# Antibody swaps against a methyltransferase DNA-binding domain

The target is an Actinomycetes protein containing a methylated-DNA-[protein]-cysteine S-methyltransferase DNA-binding domain. Its site combines helices and loops, and the binder is an antibody Fv.

Target sequence, possibly one domain of the protein: MDEELHEMIREVVRSIPRGRVATYGDVADLSRAPSPRLVGHVLNQDGHDLPWHRVLRANGTCAPHIADTQHQLLREEGVAVADGKIDLRTYRWEDAVTEKAEEPPGLW

Starting heavy and light chains: VH: EVQLVQSGAEVKKPGASVKVSCKASGYTFTKFNMHWVRQAPGQGLEWIGGINPKFGTTFYRRKFQGRVTMTADTSTSTVYMELSSLRSEDTAVYYCARGGYDDYAFDYWGQGTLVTVSS VL: DVQVTQSPSSLSASVGDRVTITCRSSESVFMIFLDDLLSWYLHKPGKAPQLLIYEASTRASGVPDRFSGSGSGTDFTLTISSLQPEDFATYYCQQTGFDPFTFGQGTKVEIK

A model of the two together, with the target as the first chain:
């Protein structure tokens, strides 16, 4: 994996606001990574100083072996966890939706 | 229901190029990667590469780098794979396959396209 | 590249038999944030491959209970608890933890 892409993925994850979440696919889209699996790789190798707990599977769940820790960290940020799931409609980071990825000139 | 429908069989001469299409329906085309896998006669499955159709970002297996091009047309929900400088060993059935959520697996496959390379 | 090796390359079995196929990855495909990135497929000649198991042990939608997957890290097993006539096919494992994604060489399950 190219070093520029690695750092872009790290920067996107770092940018997820407290109390918001993104999916692996959202991070991949924003960083222009070709696969959400590359996001998982970056977090696995170099994610200890990042808010990795804000990154979820596409169905709003967490990997089982880290789920308790991740849910705890999210609850501390005011993110509700019900039946092992986070409601993406409520908590998804607004910038992960493409409508505001780039602003047109002179518009808000 | 998810469906992937591929273009028909092709017969090509060595040195030519082939372009195979894969039309997707039954889901949001831009939310899932599309992959290409081939099977030569008497051989197993071989991953060729994939494309993120939202941005057109591609990733190819190294042995195909420089010979393969994948593109996506979001207006028709269609992915294309073009393989150039064809050789007899490129004779295979070519499949498109949708990556599942987060590329966890290839959950839906096209019917396959036979490409025959012969002199 | 991460190599994935299946065993056996082929086997003969009767309807009702318990069948076990193993898959060994040259690198651990376990990812702390995602799980074991190993899948199993069924492939019949003239048909598209069909996903059976993903993340080592999770059955895909519509796959019968007789198919089960187990293992973690480098060593994985597909088990068919009671072989049915429609199960005579070639089975492939695949890892998606590392680029390039790689398939095992296949295991052909034939009628005895």
């Amino acid at each position: 994996m190219d070093e520029e892409l690695h750092e872009m993925i790290r920067e996107v994850v770092r940018s997820i606001p407290r109390g918001r979440v993104a999916t692996y696919g959202d991070v991949a889209d924003l960083s222009r990574a070709p696969s959400p699996r590359l996001v998982g790789h970056v977090l696995n190798q170099d994610g200890h100083d990042l808010p990795w707990h804000r990154v979820l599977r596409a169905n709003g769940t967490c990997a089982p072996h880290i789920a308790d820790t991740q849910h705890q960290l999210l609850r501390e940020e005011g993110v509700a966890v019900a039946d092992g799931k986070i409601d993406l409609r409520t908590y998804r980071w607004e910038d992960a939706v493409t409508e505001k990825a780039e602003e047109p000139p002179g518009l808000w | 229901e998810v469906q992937l429908v591929q273009s028909g069989a092709e017969v090509k001469k060595p040195g030519a190029s082939v372009k195979v299409s894969c039309k997707a329906s039954g889901y949001t085309f831009t939310k899932f990667n599309m992959h290409w896998v081939r099977q030569a006669p008497g051989q197993g499955l071989e991953w060729i590469g994939g494309i993120n159709p939202k941005f057109g970002t591609t990733f190819y297996r190294r042995k195909f780098q420089g010979r393969v091009t994948m593109t996506a047309d979001t207006s028709t929900s269609t992915v294309y794979m073009e393989l150039s400088s064809l050789r007899s060993e490129d004779t295979a059935v070519y499949y498109c396959a949708r990556g599942g959520y987060d590329d966890y697996a290839f959950d839906y496959w096209g019917q396959g396209t036979l490409v025959t390379v012969s002199s | 590249d991460v190599q994935v090796t299946q065993s056996p390359s082929s086997l003969s079995a009767s309807v009702g038999d318990r069948v076990t196929i193993t898959c060994r990855s040259s690198e651990s495909v376990f990812m702390i944030f995602l799980d074991d990135l190993l899948s199993w497929y069924l492939h019949k000649p003239g048909k598209a491959p069909q996903l059976l198991i993903y993340e080592a042990s999770t059955r895909a939608s519509g796959v019968p209970d007789r198919f089960s997957g187990s293992g973690s890290g480098t060593d994985f097993t597909l088990t068919i608890s009671s072989l049915q006539p429609e199960d005579f096919a070639t089975y492939y494992c695949q890892q998606t933890g590392f680029d390039p994604f790689t398939f095992g060489q296949g295991t052909k399950v034939e009628i005895k």

The site includes target Asp29, Arg37, Gly40, His41 and Asn44 on helices, and Arg32, Pro34, Arg57 and His65 on loops. Numbering is sequential along each chain rather than following an antibody scheme.

All structures and binding outcomes here are computed, and none has been checked by experiment. Each variant is compared with the parent, the best design so far, and a swap carries forward only if it improves the prediction.

## Heavy Tyr104Ile

What happens when isoleucine replaces this CDR-H3 tyrosine?

Result: Predicted binding is about the same. The tyrosine only grazes target Arg37, and isoleucine makes no lasting contact. The ring seems to contribute little directly, so the parent keeps its standing.

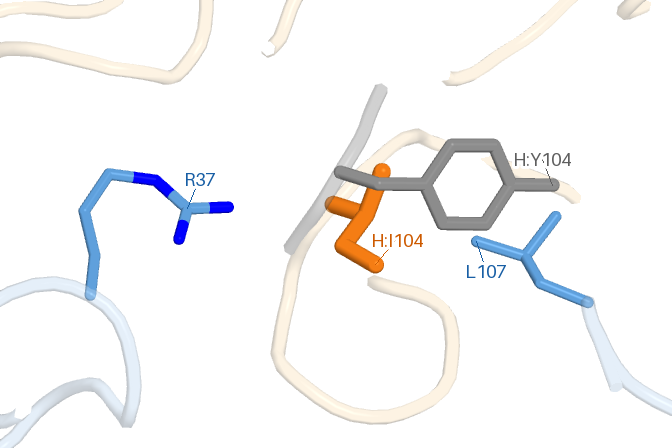
Heavy Tyr104Ile, with the old side chain in gray, the new one in orange, and target Arg37 and Leu107 in blue. Only one of the repeated predictions is pictured each time, with dashes for its possible hydrogen bonds; some don't hold up in repeat predictions, and the text doesn't count them.

## Heavy Asn52Phe

How does phenylalanine fare in place of this CDR-H2 asparagine?

Result: Predicted binding is weaker. Asparagine hydrogen-bonds to target Asp29, which a phenylalanine side chain cannot do. The ring may be too bulky here, but the variant cannot be placed reliably on the target, so the cause is uncertain.

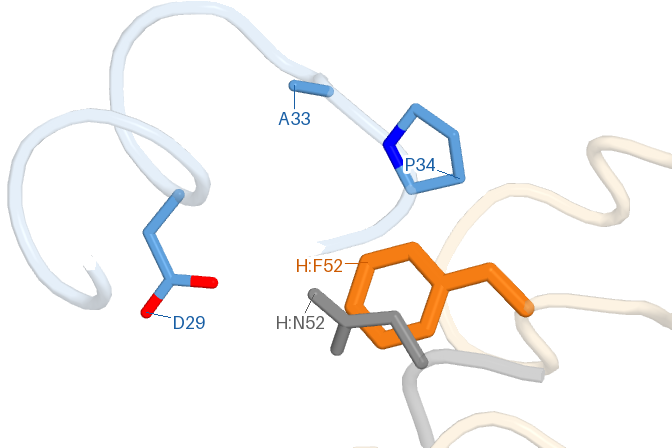
Heavy Asn52Phe beside target Asp29, Ala33 and Pro34.

## Heavy Asn52Asp

What does aspartate do at the same position?

Result: There is little change in predicted binding. The hydrogen bond to target Asp29 goes, and aspartate just brushes target Pro34. Elsewhere, light Asp99 gains a salt bridge to target Arg37 as CDR-H3 loses backbone bonds to it. Size may matter more at heavy position 52 than the hydrogen bond does.

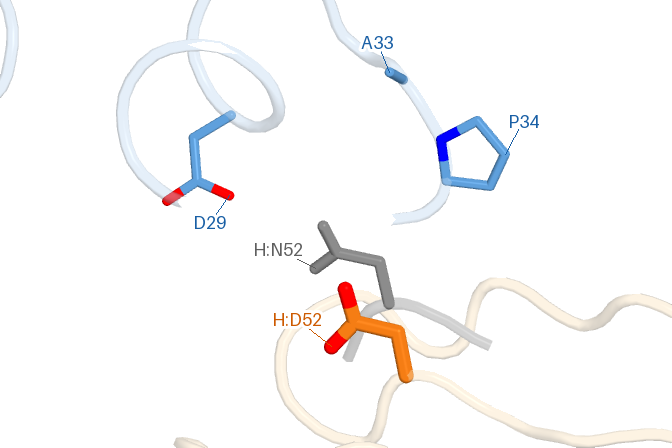
Heavy Asn52Asp with target Asp29, Ala33 and Pro34.

## Heavy Phe55Trp

Does a larger aromatic ring in CDR-H2 change the prediction?

Result: Predicted binding holds level. Like phenylalanine, tryptophan rests against target Asp29 and Arg32, and it adds a hydrogen bond to that aspartate. The new bond may merely replace one with water.

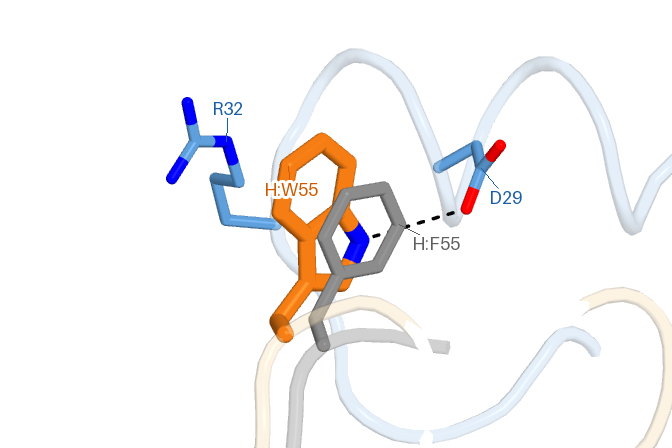
Heavy Phe55Trp next to target Asp29 and Arg32.

## Light Met31Asn

What follows when this CDR-L1 methionine becomes a shorter, polar asparagine?

Result: Predicted binding is far stronger, and this variant becomes the parent. Methionine lies against target His41, whereas asparagine hydrogen-bonds to the backbone of target Gly40 and packs against target Asn44. A compact amide probably suits this polar stretch of helix better than a flexible, greasy chain.

Light Ile32 also gains contact with target Ile66 while losing its backbone bond to target His65, and light Phe101 meets target Arg37.

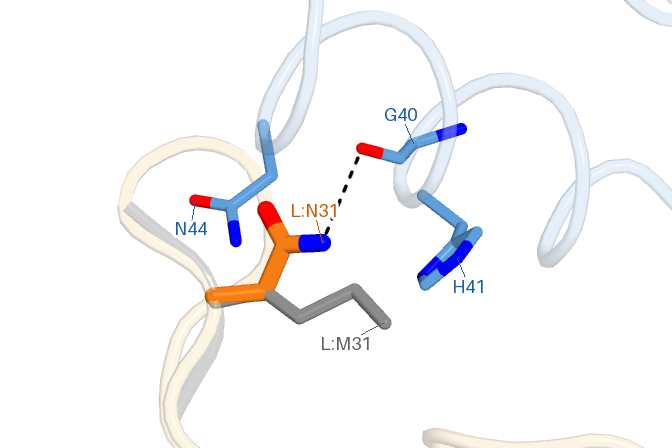
Light Met31Asn with target Gly40, His41 and Asn44.

## Light Gly97Leu

How does the design respond to leucine in place of this CDR-L3 glycine?

Result: The swap strengthens predicted binding and joins the parent. Glycine hardly reaches target His41, while leucine packs against it and hydrogen-bonds to it through its own backbone. The side chain plausibly fills spare room and steadies the loop, outweighing the lost backbone bonds from heavy Asp103 to target Arg37 and from light Ile32 to target Asn44.

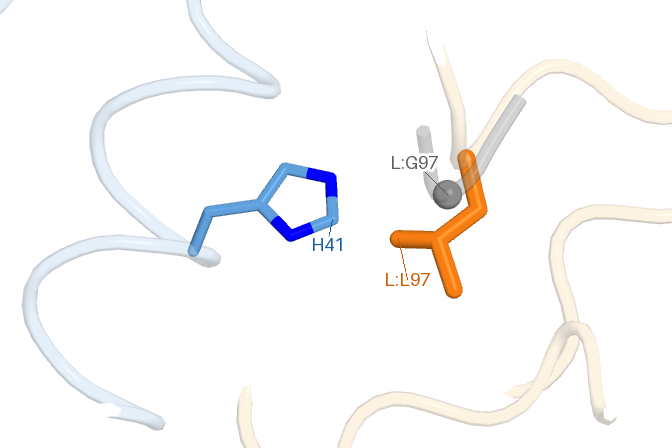
Light Gly97Leu beside target His41.

## Heavy Tyr101Trp

What comes of exchanging this CDR-H3 tyrosine for tryptophan?

Result: Predicted binding is essentially unchanged. Either ring sits against target Ala58, whose small side chain may offer a bigger ring nothing more to cover. Elsewhere, a hydrogen bond to target Arg37 appears and one to target Gly25 disappears.

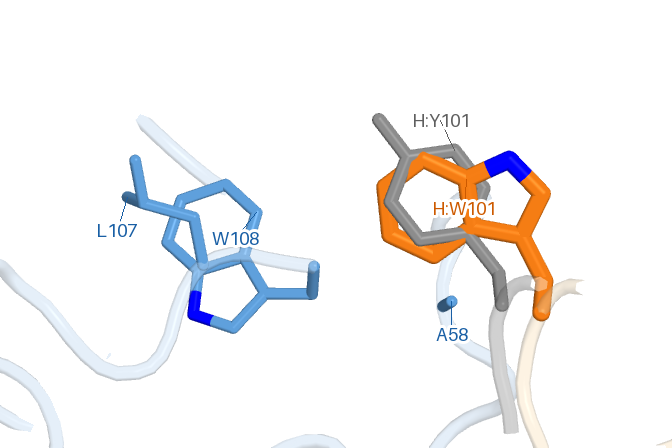
Heavy Tyr101Trp with target Ala58, Leu107 and Trp108.

## Heavy Phe55Ala

What if this CDR-H2 phenylalanine becomes alanine?

Result: The variant is predicted to bind more weakly. The ring covers target Asp29 and Arg32, but alanine scarcely reaches the arginine. Heavy Lys54 picks up packing against target Asp29, apparently too little to compensate. Since tryptophan is tolerated, a broad side chain seems to be what counts.

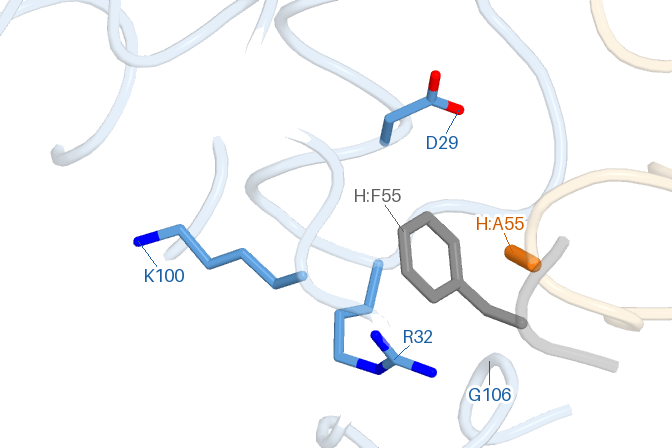
Heavy Phe55Ala with target Asp29, Arg32, Lys100 and Gly106.

## Heavy Tyr104His

How does histidine compare with tyrosine at this CDR-H3 position?

Result: Predicted binding is stronger, making this the new parent. Tyrosine has no stable target contact in the outgoing parent, and histidine only skims target Arg37, so direct contact explains little.

Around that arginine, heavy Asp103 gains packing and light Thr96 and Leu97 gain backbone hydrogen bonds, although some contacts with target Tyr24, Gly25 and Ala58 are lost. The smaller, polar ring may let neighboring loops settle. Isoleucine brings no such benefit in the starting design, so shrinking the side chain may not be enough.

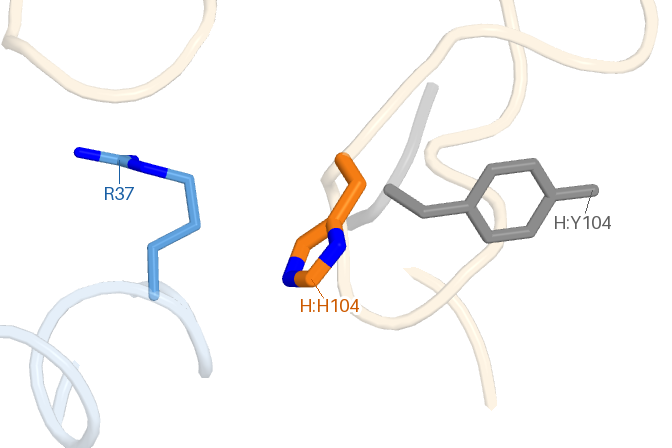
Heavy Tyr104His near target Arg37.

## Heavy Asn33Ile

What is the effect of a nonpolar isoleucine at this CDR-H1 position?

Result: Predicted binding stays close to the parent's. Asparagine's hydrogen bond to the backbone of target Pro34 gives way to packing against target Ser35, apparently a fair exchange. Heavy Asn52 also loses its bond to target Asp29.

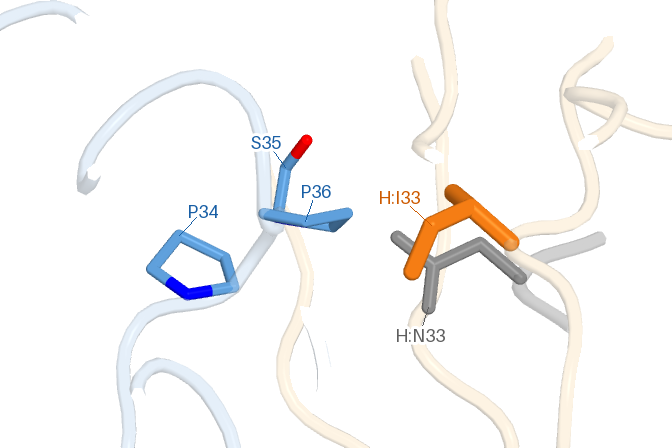
Heavy Asn33Ile alongside target Pro34, Ser35 and Pro36.

## Light Phe30Asn

Where does asparagine in place of this CDR-L1 phenylalanine leave the design?

Result: Predicted binding weakens. Phenylalanine leans on target His65, while asparagine finds no steady partner. The short amide probably lacks the reach and flat surface to cover the histidine, and a salt bridge gained between light Asp35 and target Arg57 does not appear to make up for it.

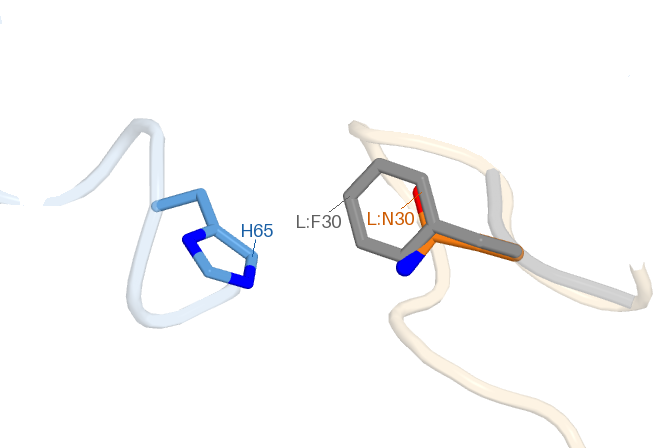
Light Phe30Asn beside target His65.

## Light Ile32Leu

Does moving the branch point of this CDR-L1 side chain matter?

Result: Predicted binding is much the same. Isoleucine touches target His65 and Ile66, and leucine keeps only the latter contact. Retaining that hydrophobic pairing may be sufficient.

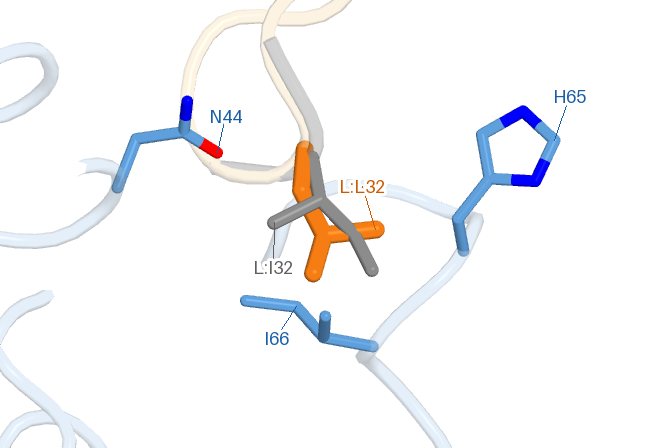
Light Ile32Leu with target Asn44, His65 and Ile66.

## Heavy Asn33Pro

What happens with a rigid proline in CDR-H1?

Result: The swap leaves predicted binding about level. Proline gives up the hydrogen bond to the backbone of target Pro34 and only grazes target Pro34 and Pro36. Heavy Asn52 may compensate, since it now bonds to the backbone of target Ala33 and packs against target Pro34.

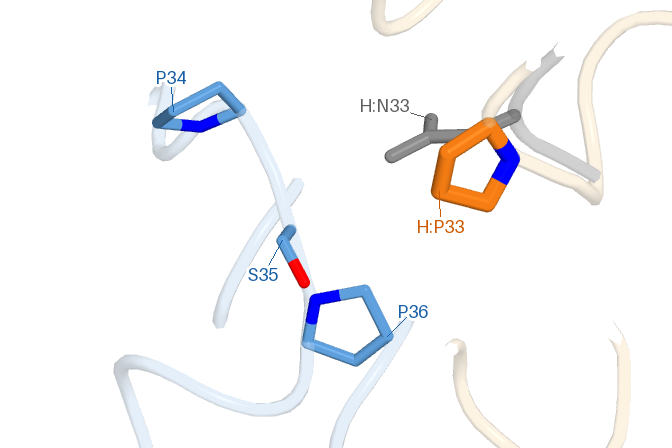
Heavy Asn33Pro near target Pro34, Ser35 and Pro36.

## Heavy Phe55Trp in the current parent

How does this CDR-H2 swap fare alongside light Asn31, light Leu97 and heavy His104?

Result: Again, predicted binding hardly moves. Phenylalanine packs against target Asp29 and Arg32. Tryptophan keeps the arginine contact, bonds to the aspartate's backbone and reaches target Pro104. The two rings appear interchangeable.

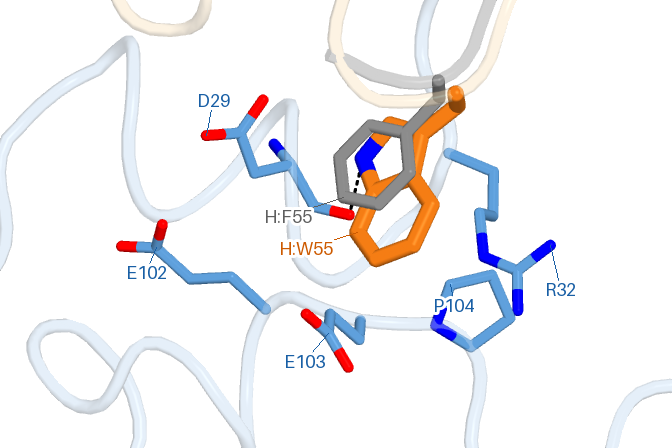
Heavy Phe55Trp with target Asp29, Arg32, Glu102, Glu103 and Pro104.

## Light Glu55Gln

What does a neutral amide do in place of this CDR-L2 glutamate?

Result: Weaker binding is predicted. Glutamate forms a salt bridge with target Arg57, which glutamine hardly contacts. Because the side chains are similar in size, charge is the likely cause, though contacts with target Pro36 and Arg37 are also lost. Light Asp35 gains a bridge to target Arg57 without restoring the prediction.

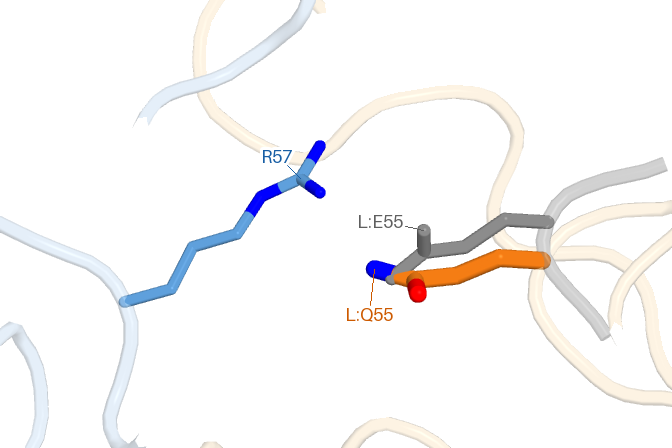
Light Glu55Gln beside target Arg57.

## Heavy Asp102Tyr

How does the design take a tyrosine in place of this CDR-H3 aspartate?

Result: Predicted binding is comparable to the parent's. Aspartate packs against target Pro36 and hydrogen-bonds to the backbone of target Ala58. Tyrosine keeps the packing, loses the bond and reaches target Trp108. The antibody also shifts on the target, so the tie may reflect several offsetting changes.

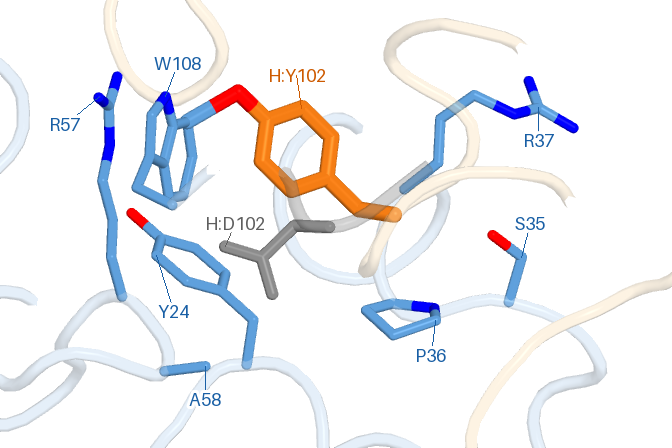
Heavy Asp102Tyr among target residues including Pro36, Arg57, Ala58 and Trp108.

## Heavy Thr58Val

What if this CDR-H2 threonine trades its hydroxyl for a methyl group?

Result: No real difference emerges in predicted binding. Threonine and valine have similar shapes, and both make only glancing contact with target Pro34, suggesting a peripheral position.

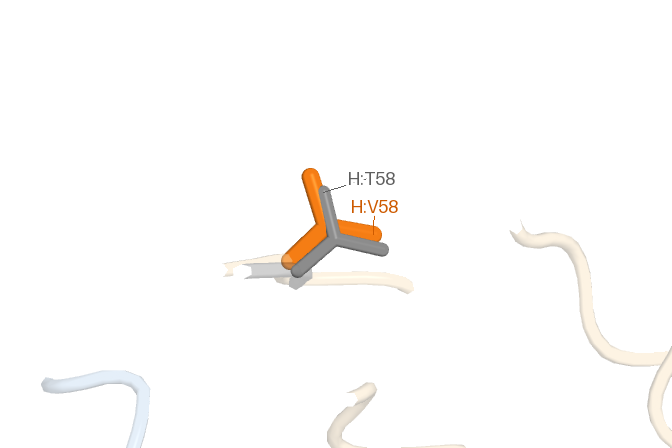
Heavy Thr58Val, with no target residue close enough to be drawn.

## Heavy Asp102Lys

What follows from putting lysine at this CDR-H3 position?

Result: Predicted binding is far weaker. Aspartate's contacts with target Pro36 and Ala58 vanish, and lysine brings a positive charge close to target Arg57. Neighboring heavy Asp103 also loses its packing against target Pro36 and Arg37. Since neutral tyrosine is tolerated, repulsion is a likelier explanation than loss of the negative charge.

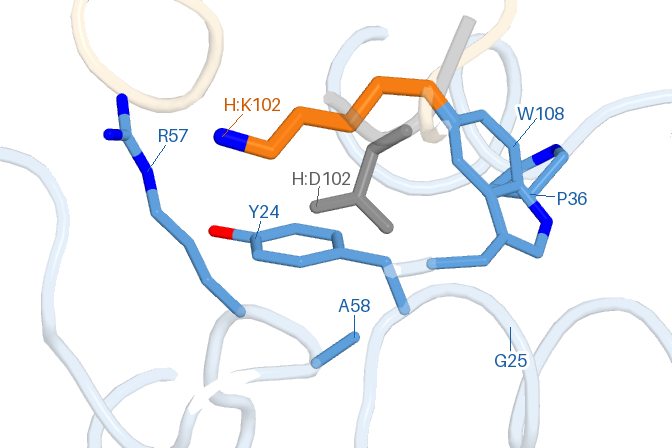
Heavy Asp102Lys among target residues including Pro36, Arg57 and Ala58.

## The best design overall

The top-ranked variant carries light Met31Asn, light Gly97Leu and heavy Tyr104His. Its predicted binding is far stronger than the starting design's, and its interface is modelled with confidence.

Its sequences: VH: EVQLVQSGAEVKKPGASVKVSCKASGYTFTKFNMHWVRQAPGQGLEWIGGINPKFGTTFYRRKFQGRVTMTADTSTSTVYMELSSLRSEDTAVYYCARGGYDDHAFDYWGQGTLVTVSS VL: DVQVTQSPSSLSASVGDRVTITCRSSESVFNIFLDDLLSWYLHKPGKAPQLLIYEASTRASGVPDRFSGSGSGTDFTLTISSLQPEDFATYYCQQTLFDPFTFGQGTKVEIK

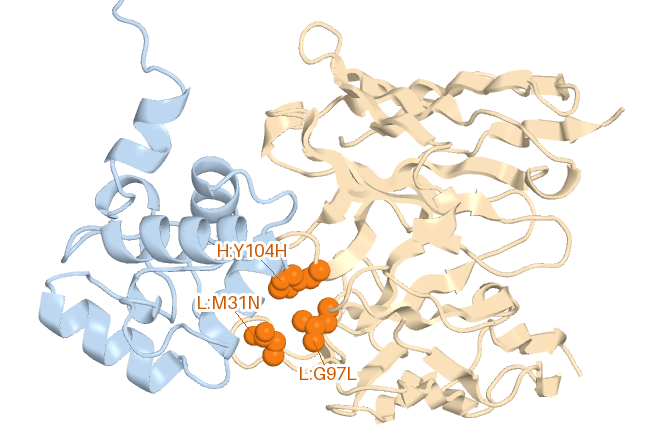
The whole final complex, with the target in pale blue, the binder in pale orange and the side chains that differ from the start as orange spheres.

## What this target wants from a binder

Along the target helix bearing Gly40, His41 and Asn44, the predictions favor a short hydrogen-bonding amide at light position 31 and a hydrophobic side chain such as leucine at light 97. They also favor histidine at heavy 104, perhaps because it helps the loops gather around target Arg37.

Aromatic rings are preferred at light 30, against target His65, and at heavy 55, against target Asp29 and Arg32. Target Arg57 is best met by an acid at light 55. Light Phe33, lying against target Leu43, Trp52 and Ile66, and heavy Asp103, bonded to target Ser35, also support the modelled interface, though no swap tests them. Heavy 33, 58 and 101 and light 32 tolerate the replacements tried.

The predictions argue against a bulky ring at heavy 52, small side chains at heavy 55 or light 30, neutralizing light Glu55 and, most of all, a positive charge at heavy 102 beside target Arg57.